# Minibinder mutations against a Spirulina LOG family protein

The target is a LOG family protein from Spirulina.

Target sequence: MRGRVVGVMGPGAGATAADCELAGALGRAIATAGWAVLTGGRPSGVMAAVNRGAKQAGGMTIGILPGRDRTLADPNVEVVINTDLGYGRNNINVLSSDAIVACGMGLGTASEVALALKNGKAVILLGCNPKAIAFFQQYGGVQLQIAATVAEAIAQLRTLLVPSMEPLDEELDG

Starting binder sequence: DDDFDFDKAFKKFADFFFDDKDYLDDFDDFDDFDGLDNEEKGKFFFYQIFEILKDDGNEEEFEERFLKN

All structures and binding effects described here are computed predictions, not laboratory measurements.

## 1. D1Q/F17L/D28E/N58H

In the starting binder, the first reference, Phe17 rests on target Ala132 and Phe135, Asp28 hydrogen-bonds to target Ser44, and Asn58 lies against target Tyr139. Asp1 has no lasting contact. Computed binding is essentially unchanged, so the reference stays. Leu17 and His58 keep their predecessors' partners, while Glu28 trades the hydrogen bond for contact with target Ala13.

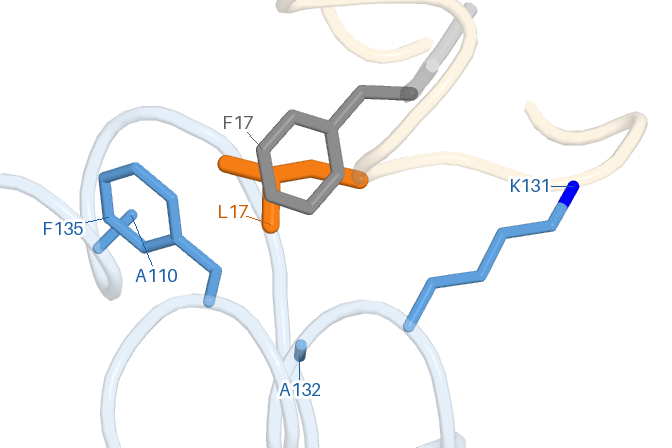
F17L near target Ala132 and Phe135, with the old side chain gray, the new one orange and target residues blue. Dashes in these pictures mark polar contacts in a single prediction; only those that persist from model to model count as bonds in the text.

## 2. I49R

Ile49, in the binder's second helix, packs against target Ala110, Ser111 and Phe135. The mutation is expected to reduce affinity and is discarded. The mutant cannot be placed reliably, probably because a long, charged side chain suits this largely nonpolar patch poorly.

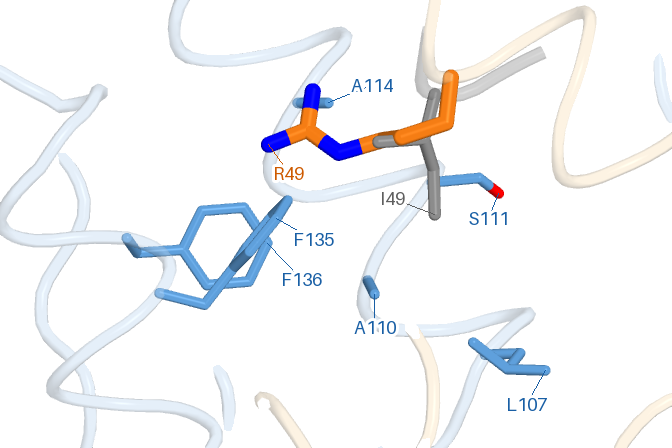
I49R, superposed on the earlier pose, near target Ala110, Ser111 and Phe135.

## 3. D25Y/L53W

The binder's loop residue Asp25 grazes target Ala13 and Gly14, and Leu53 in its second helix meets target Phe135 and Tyr139. The calculation disfavors the pair, which is dropped. No dependable pose emerges; tryptophan may be too bulky here, but the tyrosine could equally be responsible.

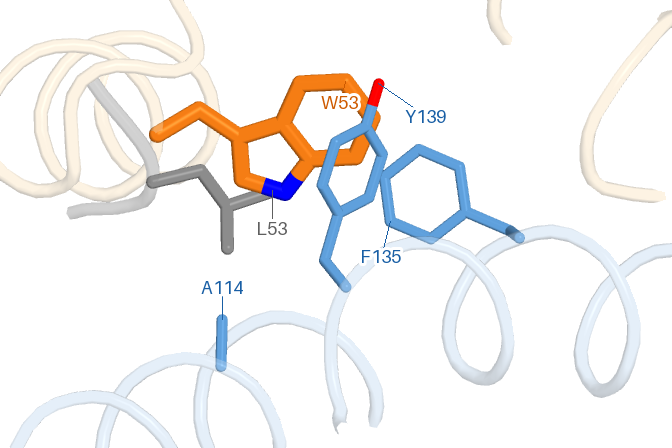
L53W beside target Ala114, Phe135 and Tyr139.

## 4. D28E/F30Y

Both positions lie in the binder's long loop, where Asp28 hydrogen-bonds to target Ser44 and Phe30 has no stable partner. Computed binding goes up, and this mutant becomes the reference. Tyr30 packs against target Tyr87 and hydrogen-bonds to Asn90, while Glu28 touches target Ala13 and forms a backbone hydrogen bond with Arg42. Since D28E also appeared in the neutral first mutant, the new hydroxyl is the likelier cause, though it is not tested alone.

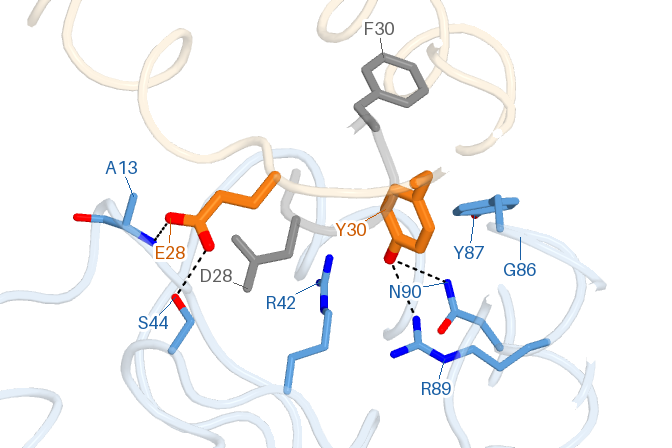
D28E/F30Y, with the earlier binder superposed on the new pose, near target Ala13, Arg42, Tyr87 and Asn90.

## 5. F10I/D29E

Phe10 of the binder's first helix leans on target Leu107, and Asp29 in the loop brushes target Arg42 and Pro66. These substitutions are expected to hurt and are not kept. The pose becomes uncertain. Isoleucine may fail to reach Leu107 as the ring does, although the longer acid cannot be excluded.

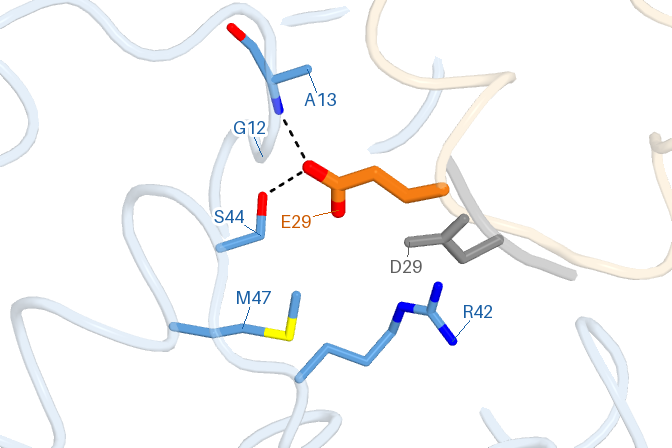
D29E near target Ala13, Arg42 and Ser44.

## 6. F16N/Q48T

Binder Phe16 only skims target Lys131 and Phe135, whereas Gln48 in the second helix lies against target Tyr87. Computed binding goes down, leaving the reference in place. Without a trustworthy pose the cause is unclear, but the short threonine might lose contact with Tyr87.

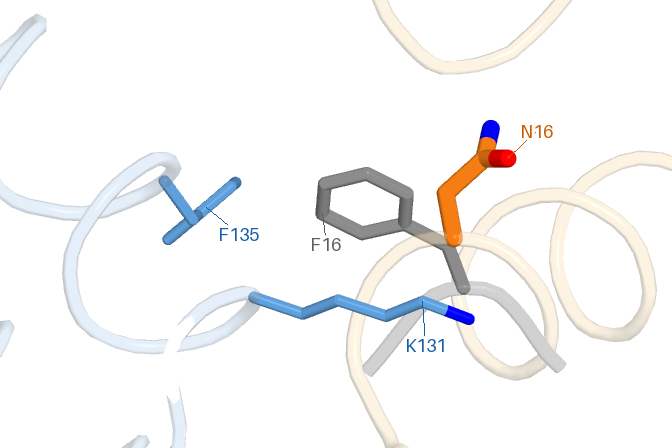
F16N near target Lys131 and Phe135.

## 7. F45M

Phe45, in the binder's second helix, contacts target Tyr87, Leu107 and Gly108. The calculation disfavors methionine here, and phenylalanine stays. The mutant has no well-defined placement, suggesting that this version of the interface depends on the rigid ring.

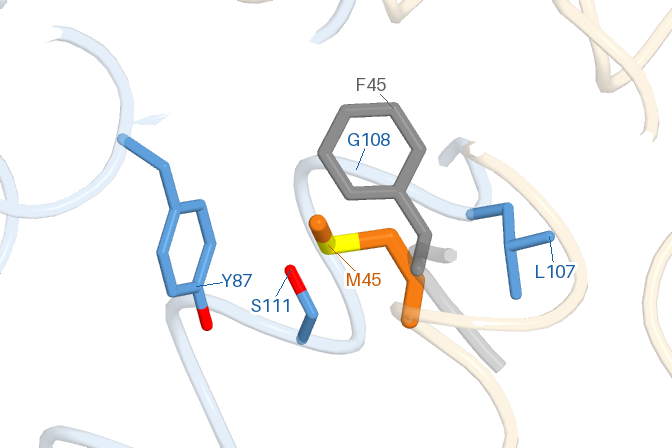
F45M among target Tyr87, Leu107, Gly108 and Ser111.

## 8. F17L/D22S/N58H/R65Q

Binder Phe17 now sits among target Met105, Ala110, Ala132, Phe135 and Phe136, while Asp22, Asn58 and Arg65 lack persistent contacts. The combination is expected to enhance affinity and becomes the reference.

Leu17 retains only Phe135, His58 rests on target Tyr139, and Gln65 approaches target Gln138 and Tyr139. Binder Phe18 gains target Met105 and binder Asp56 gains target Lys118, while binder Ile49 and Leu53 lose Phe135. The benefit may come from this redistributed packing. F17L and N58H were part of the neutral first mutant, and no single mutation can be credited.

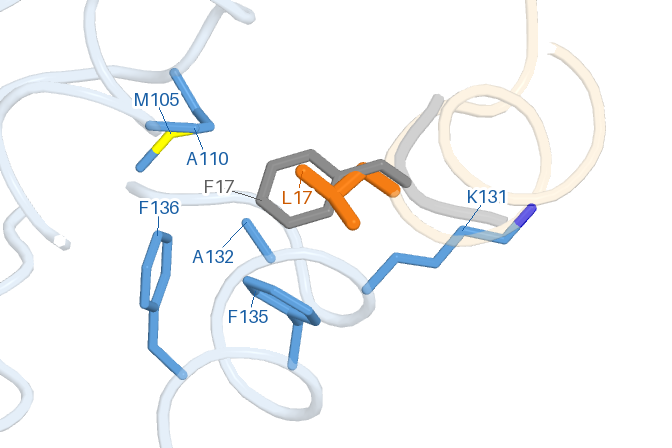
F17L near target Met105, Ala132, Phe135 and Phe136.

## 9. Q48N/D55G/Q65E/F66L

In the binder's second helix, Gln48 contacts target Tyr87 and Asp55 forms a salt bridge with target Lys118. In the third, Gln65 grazes target Gln138 and Tyr139, and Phe66 meets target Phe135. Computed binding goes down sharply, and the set is rejected. No reliable pose remains. Plausibly, removing the salt bridge, shrinking packing residues and putting flexible glycine in a helix add up.

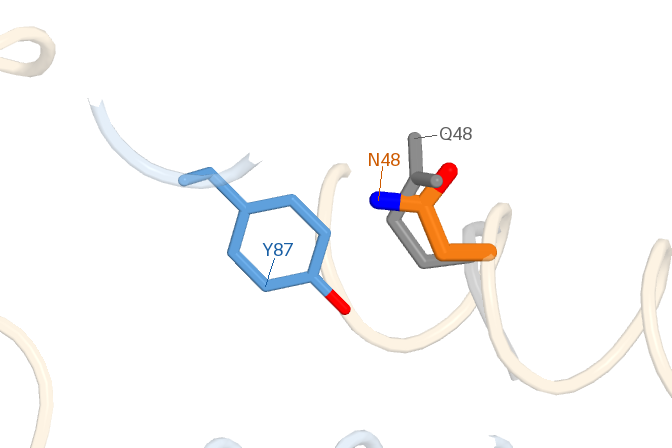
Q48N beside target Tyr87.

## 10. D32E/F45M

The binder's loop residue Asp32 touches target Gly86 and hydrogen-bonds to the Tyr87 backbone; binder Phe45 still contacts target Tyr87, Leu107 and Gly108. This pair is favored by the calculation and becomes the reference.

Glu32 keeps the hydrogen bond, and Met45 keeps Tyr87 and Leu107. Binder Asp26 gains hydrogen bonds to the backbone of target Ala13 and Gly14, although binder Asp31 comes near the like-charged target Asp84. A better-seated loop may explain the gain. Because F45M alone was disfavored in mutant 7, its effect apparently depends on D32E or the mutations adopted in between.

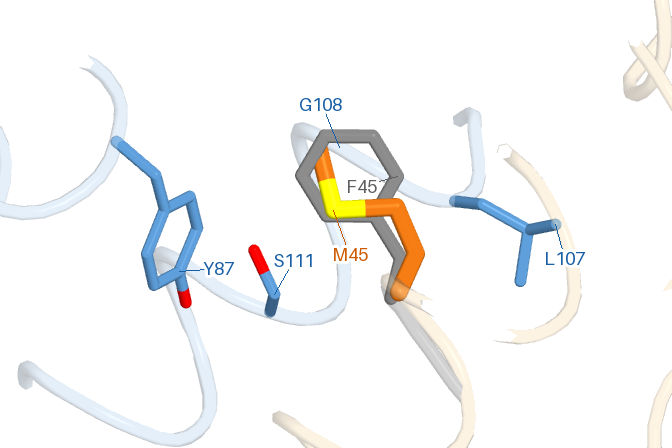
F45M near target Tyr87, Leu107 and Gly108.

## 11. F18L/F62L

Phe18, just past the binder's first helix, covers target Met105, Gly106 and Leu107 and makes a backbone hydrogen bond to Lys131. Binder Phe62, in the third helix, contacts target Phe135. Affinity is expected to fall, so both phenylalanines stay. Leu18 holds only Met105, Leu62 shifts to target Tyr139, and binder Asp55 loses packing against target Lys118. Leucine probably cannot span the surface these rings cover.

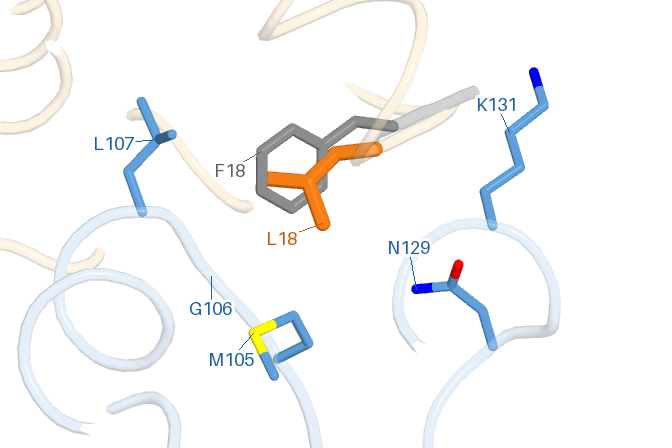
F18L near target Met105, Gly106, Leu107 and Lys131.

## 12. F16M/L17F/Y30F/M45F

Binder Phe16 and Leu17 contact target Phe135, and Met45 meets target Tyr87 and Leu107. Binder Tyr30 lies on target Pro66, Gly86 and Tyr87 and hydrogen-bonds to Asn90. Computed binding goes down, and the reference is retained.

Met16 and Phe30 preserve the packing, and Phe17 and Phe45 extend it. However, the hydrogen bond to Asn90 disappears, as do backbone bonds from binder Asp15 and Phe18 to target Lys131. Extra nonpolar contact seems not to compensate for these polar losses.

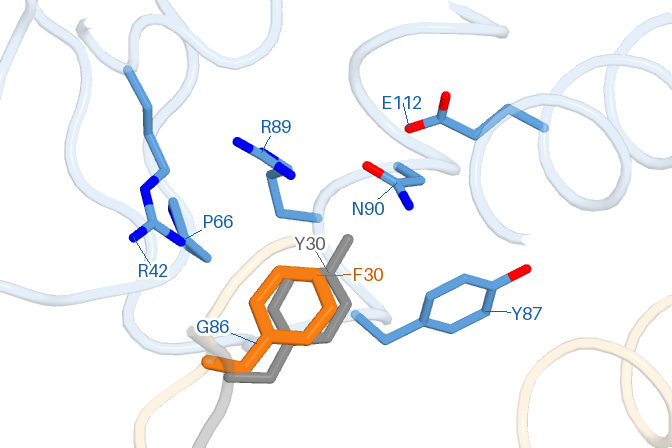
Y30F near target Pro66, Gly86, Tyr87 and Asn90.

## 13. F13Y/F16W/D29N/L53R

Binder Phe13 bridges target Leu107 and Phe135, and Phe16 also touches Phe135. Binder Asp29 grazes target Arg42, and Leu53 meets target Tyr139. The calculation strongly disfavors this mutant, which is set aside. Its pose is unresolved, but added bulk, a hydroxyl and a charge around the target's nonpolar helix face are plausible causes.

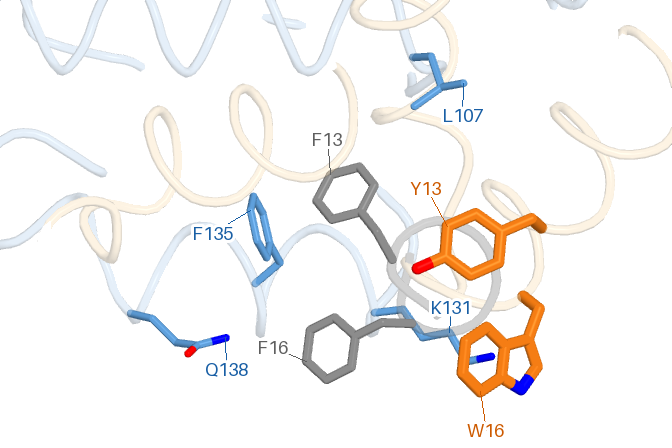
F13Y/F16W, superposed on the earlier pose, near target Leu107, Lys131 and Phe135.

## 14. F16T

Phe16, late in the binder's first helix, packs against target Phe135. Threonine is expected to help, and the mutant becomes the reference. Thr16 only brushes target Lys131 and Phe135, while binder Glu61 gains a hydrogen bond to target Gln138. The ring is evidently dispensable, though the local contacts do not explain the gain. Small size may not suffice, since asparagine here was disfavored alongside Q48T.

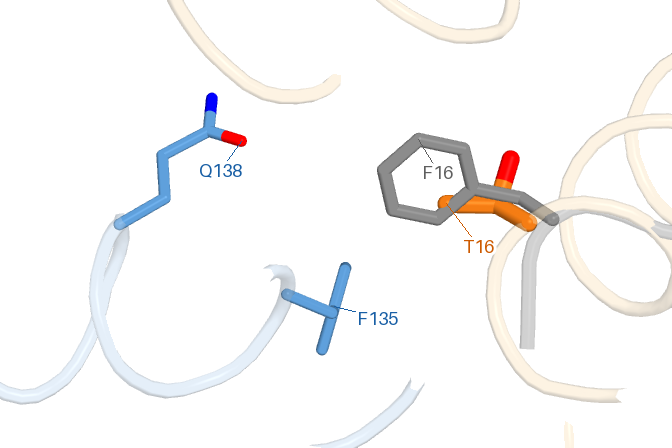
F16T near target Phe135 and Gln138.

## 15. L53F/L67F

Binder Leu53 contacts target Tyr139, while Leu67 in the third helix has no regular partner. Computed binding goes up, making this the reference. Phe53 reaches target Ala114, Phe135 and Tyr139, and binder Thr16 settles against Phe135, although binder Glu28 loses a salt bridge to target Arg42. Phe67 stays clear of the target, so Phe53 is the likelier contributor, perhaps filling space that tryptophan would crowd.

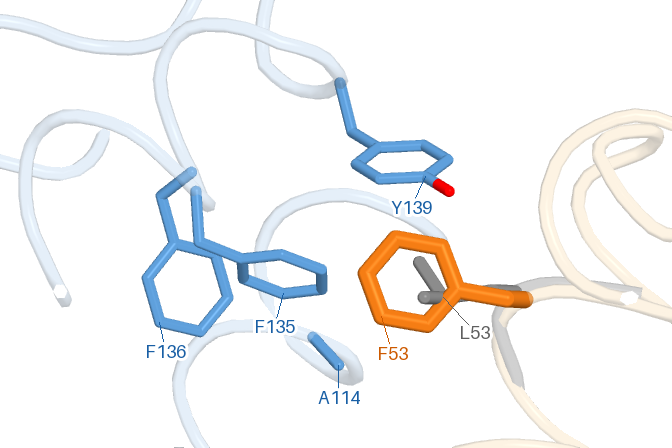
L53F among target Ala114, Phe135, Phe136 and Tyr139.

## 16. D15L

Asp15, in the binder's first helix, makes a backbone hydrogen bond to target Lys131. The calculation shows no clear preference, and aspartate is kept. Leu15 makes the same bond, as expected for a contact that does not use the binder's side chain.

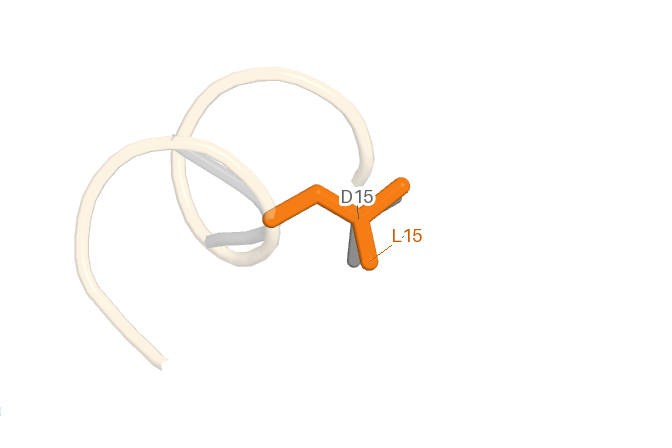
D15L, with no target residue close enough to be drawn.

## 17. L17I/F44L/F53Y/E61L

Binder Leu17 contacts target Phe135, Phe44 meets target Tyr87, Phe53 spans target Ala114, Phe135 and Tyr139, and Glu61 lies against Tyr139. Together the mutations are expected to reduce affinity, and none is adopted.

Tyr53 and Leu61 keep their partners and Ile17 adds target Ala132, but Leu44 loses Tyr87. Binder Asp26 also loses its bonds to target Ala13 and Gly14. These losses may outweigh new backbone hydrogen bonds from binder Ile17, Tyr23 and Asp25.

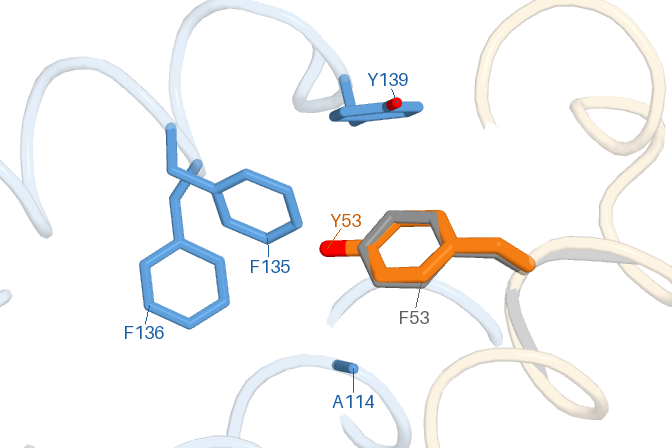
F53Y near target Ala114, Phe135 and Tyr139.

## 18. Y30W/D56Q/E61S/F62Y

Binder Tyr30 lies on target Pro66, Gly86 and Tyr87 and bonds to Asn90. Binder Asp56 contacts target Lys118, Glu61 meets target Tyr139, and Phe62 skims target Phe135 and Tyr139. Computed binding goes down steeply, so the reference stands.

Gln56 keeps Lys118 and Tyr62 packs on Tyr139, which Ser61 hardly reaches. Trp30 retains only a glancing contact with Tyr87, and binder Asp26 loses its bonds to target Ala13 and Gly14. The larger ring may unseat the loop, though its effect is not isolated.

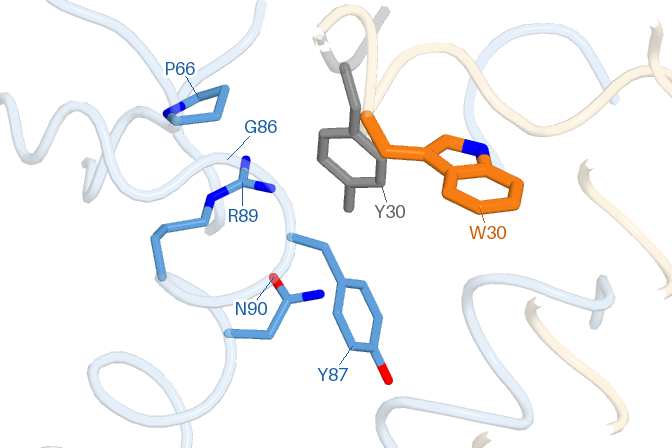
Y30W near target Pro66, Gly86, Tyr87 and Asn90.

## What the target wants from a binder

The best design is mutant 15, which combines F16T, F17L, D22S, D28E, F30Y, D32E, F45M, L53F, N58H, R65Q and L67F. Its interface is confidently modelled, and its predicted binding is far better than that of the starting design.

Final binder sequence: DDDFDFDKAFKKFADTLFDDKSYLDDFEDYDEFDGLDNEEKGKFMFYQIFEIFKDDGHEEEFEEQFFKN

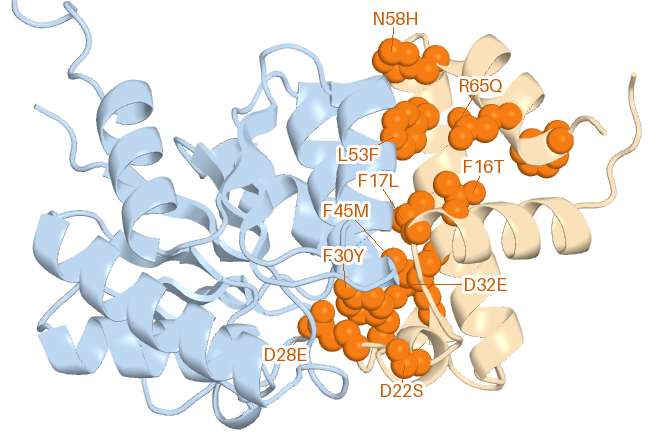
The final complex, with the target pale blue, the binder pale orange and side chains that differ from the start as orange spheres.

The predictions favor nonpolar cover over target Leu107 and Phe135. Binder Phe10, Phe13, Phe18, Tyr23 and Phe27 surround Leu107, while Phe13, Leu17, Phe53 and Phe66 meet Phe135. Binder Ile49 and Ile52 supply aliphatic packing along the target helix bearing Ala110 and Ala114, and Phe44, Met45 and Gln48 lie against target Tyr87. Aromatic rings are not preferred everywhere: threonine suits position 16, and methionine suits position 45 in the later background.

The favored polar anchors are binder Tyr30, bonded to target Asn90, and the acids Asp26 and Glu32, bonded to the target backbone. Binder Asp19, Glu28 and Asp55 pair with target Lys131, Arg89 and Lys118, respectively.

The calculation argues most directly against arginine at binder position 49. With less certainty, because the mutations came in groups, it disfavors tryptophan or arginine at 53, replacing Tyr30, shortening Gln48, and exchanging the rings at 10, 18 and 44 for aliphatic side chains.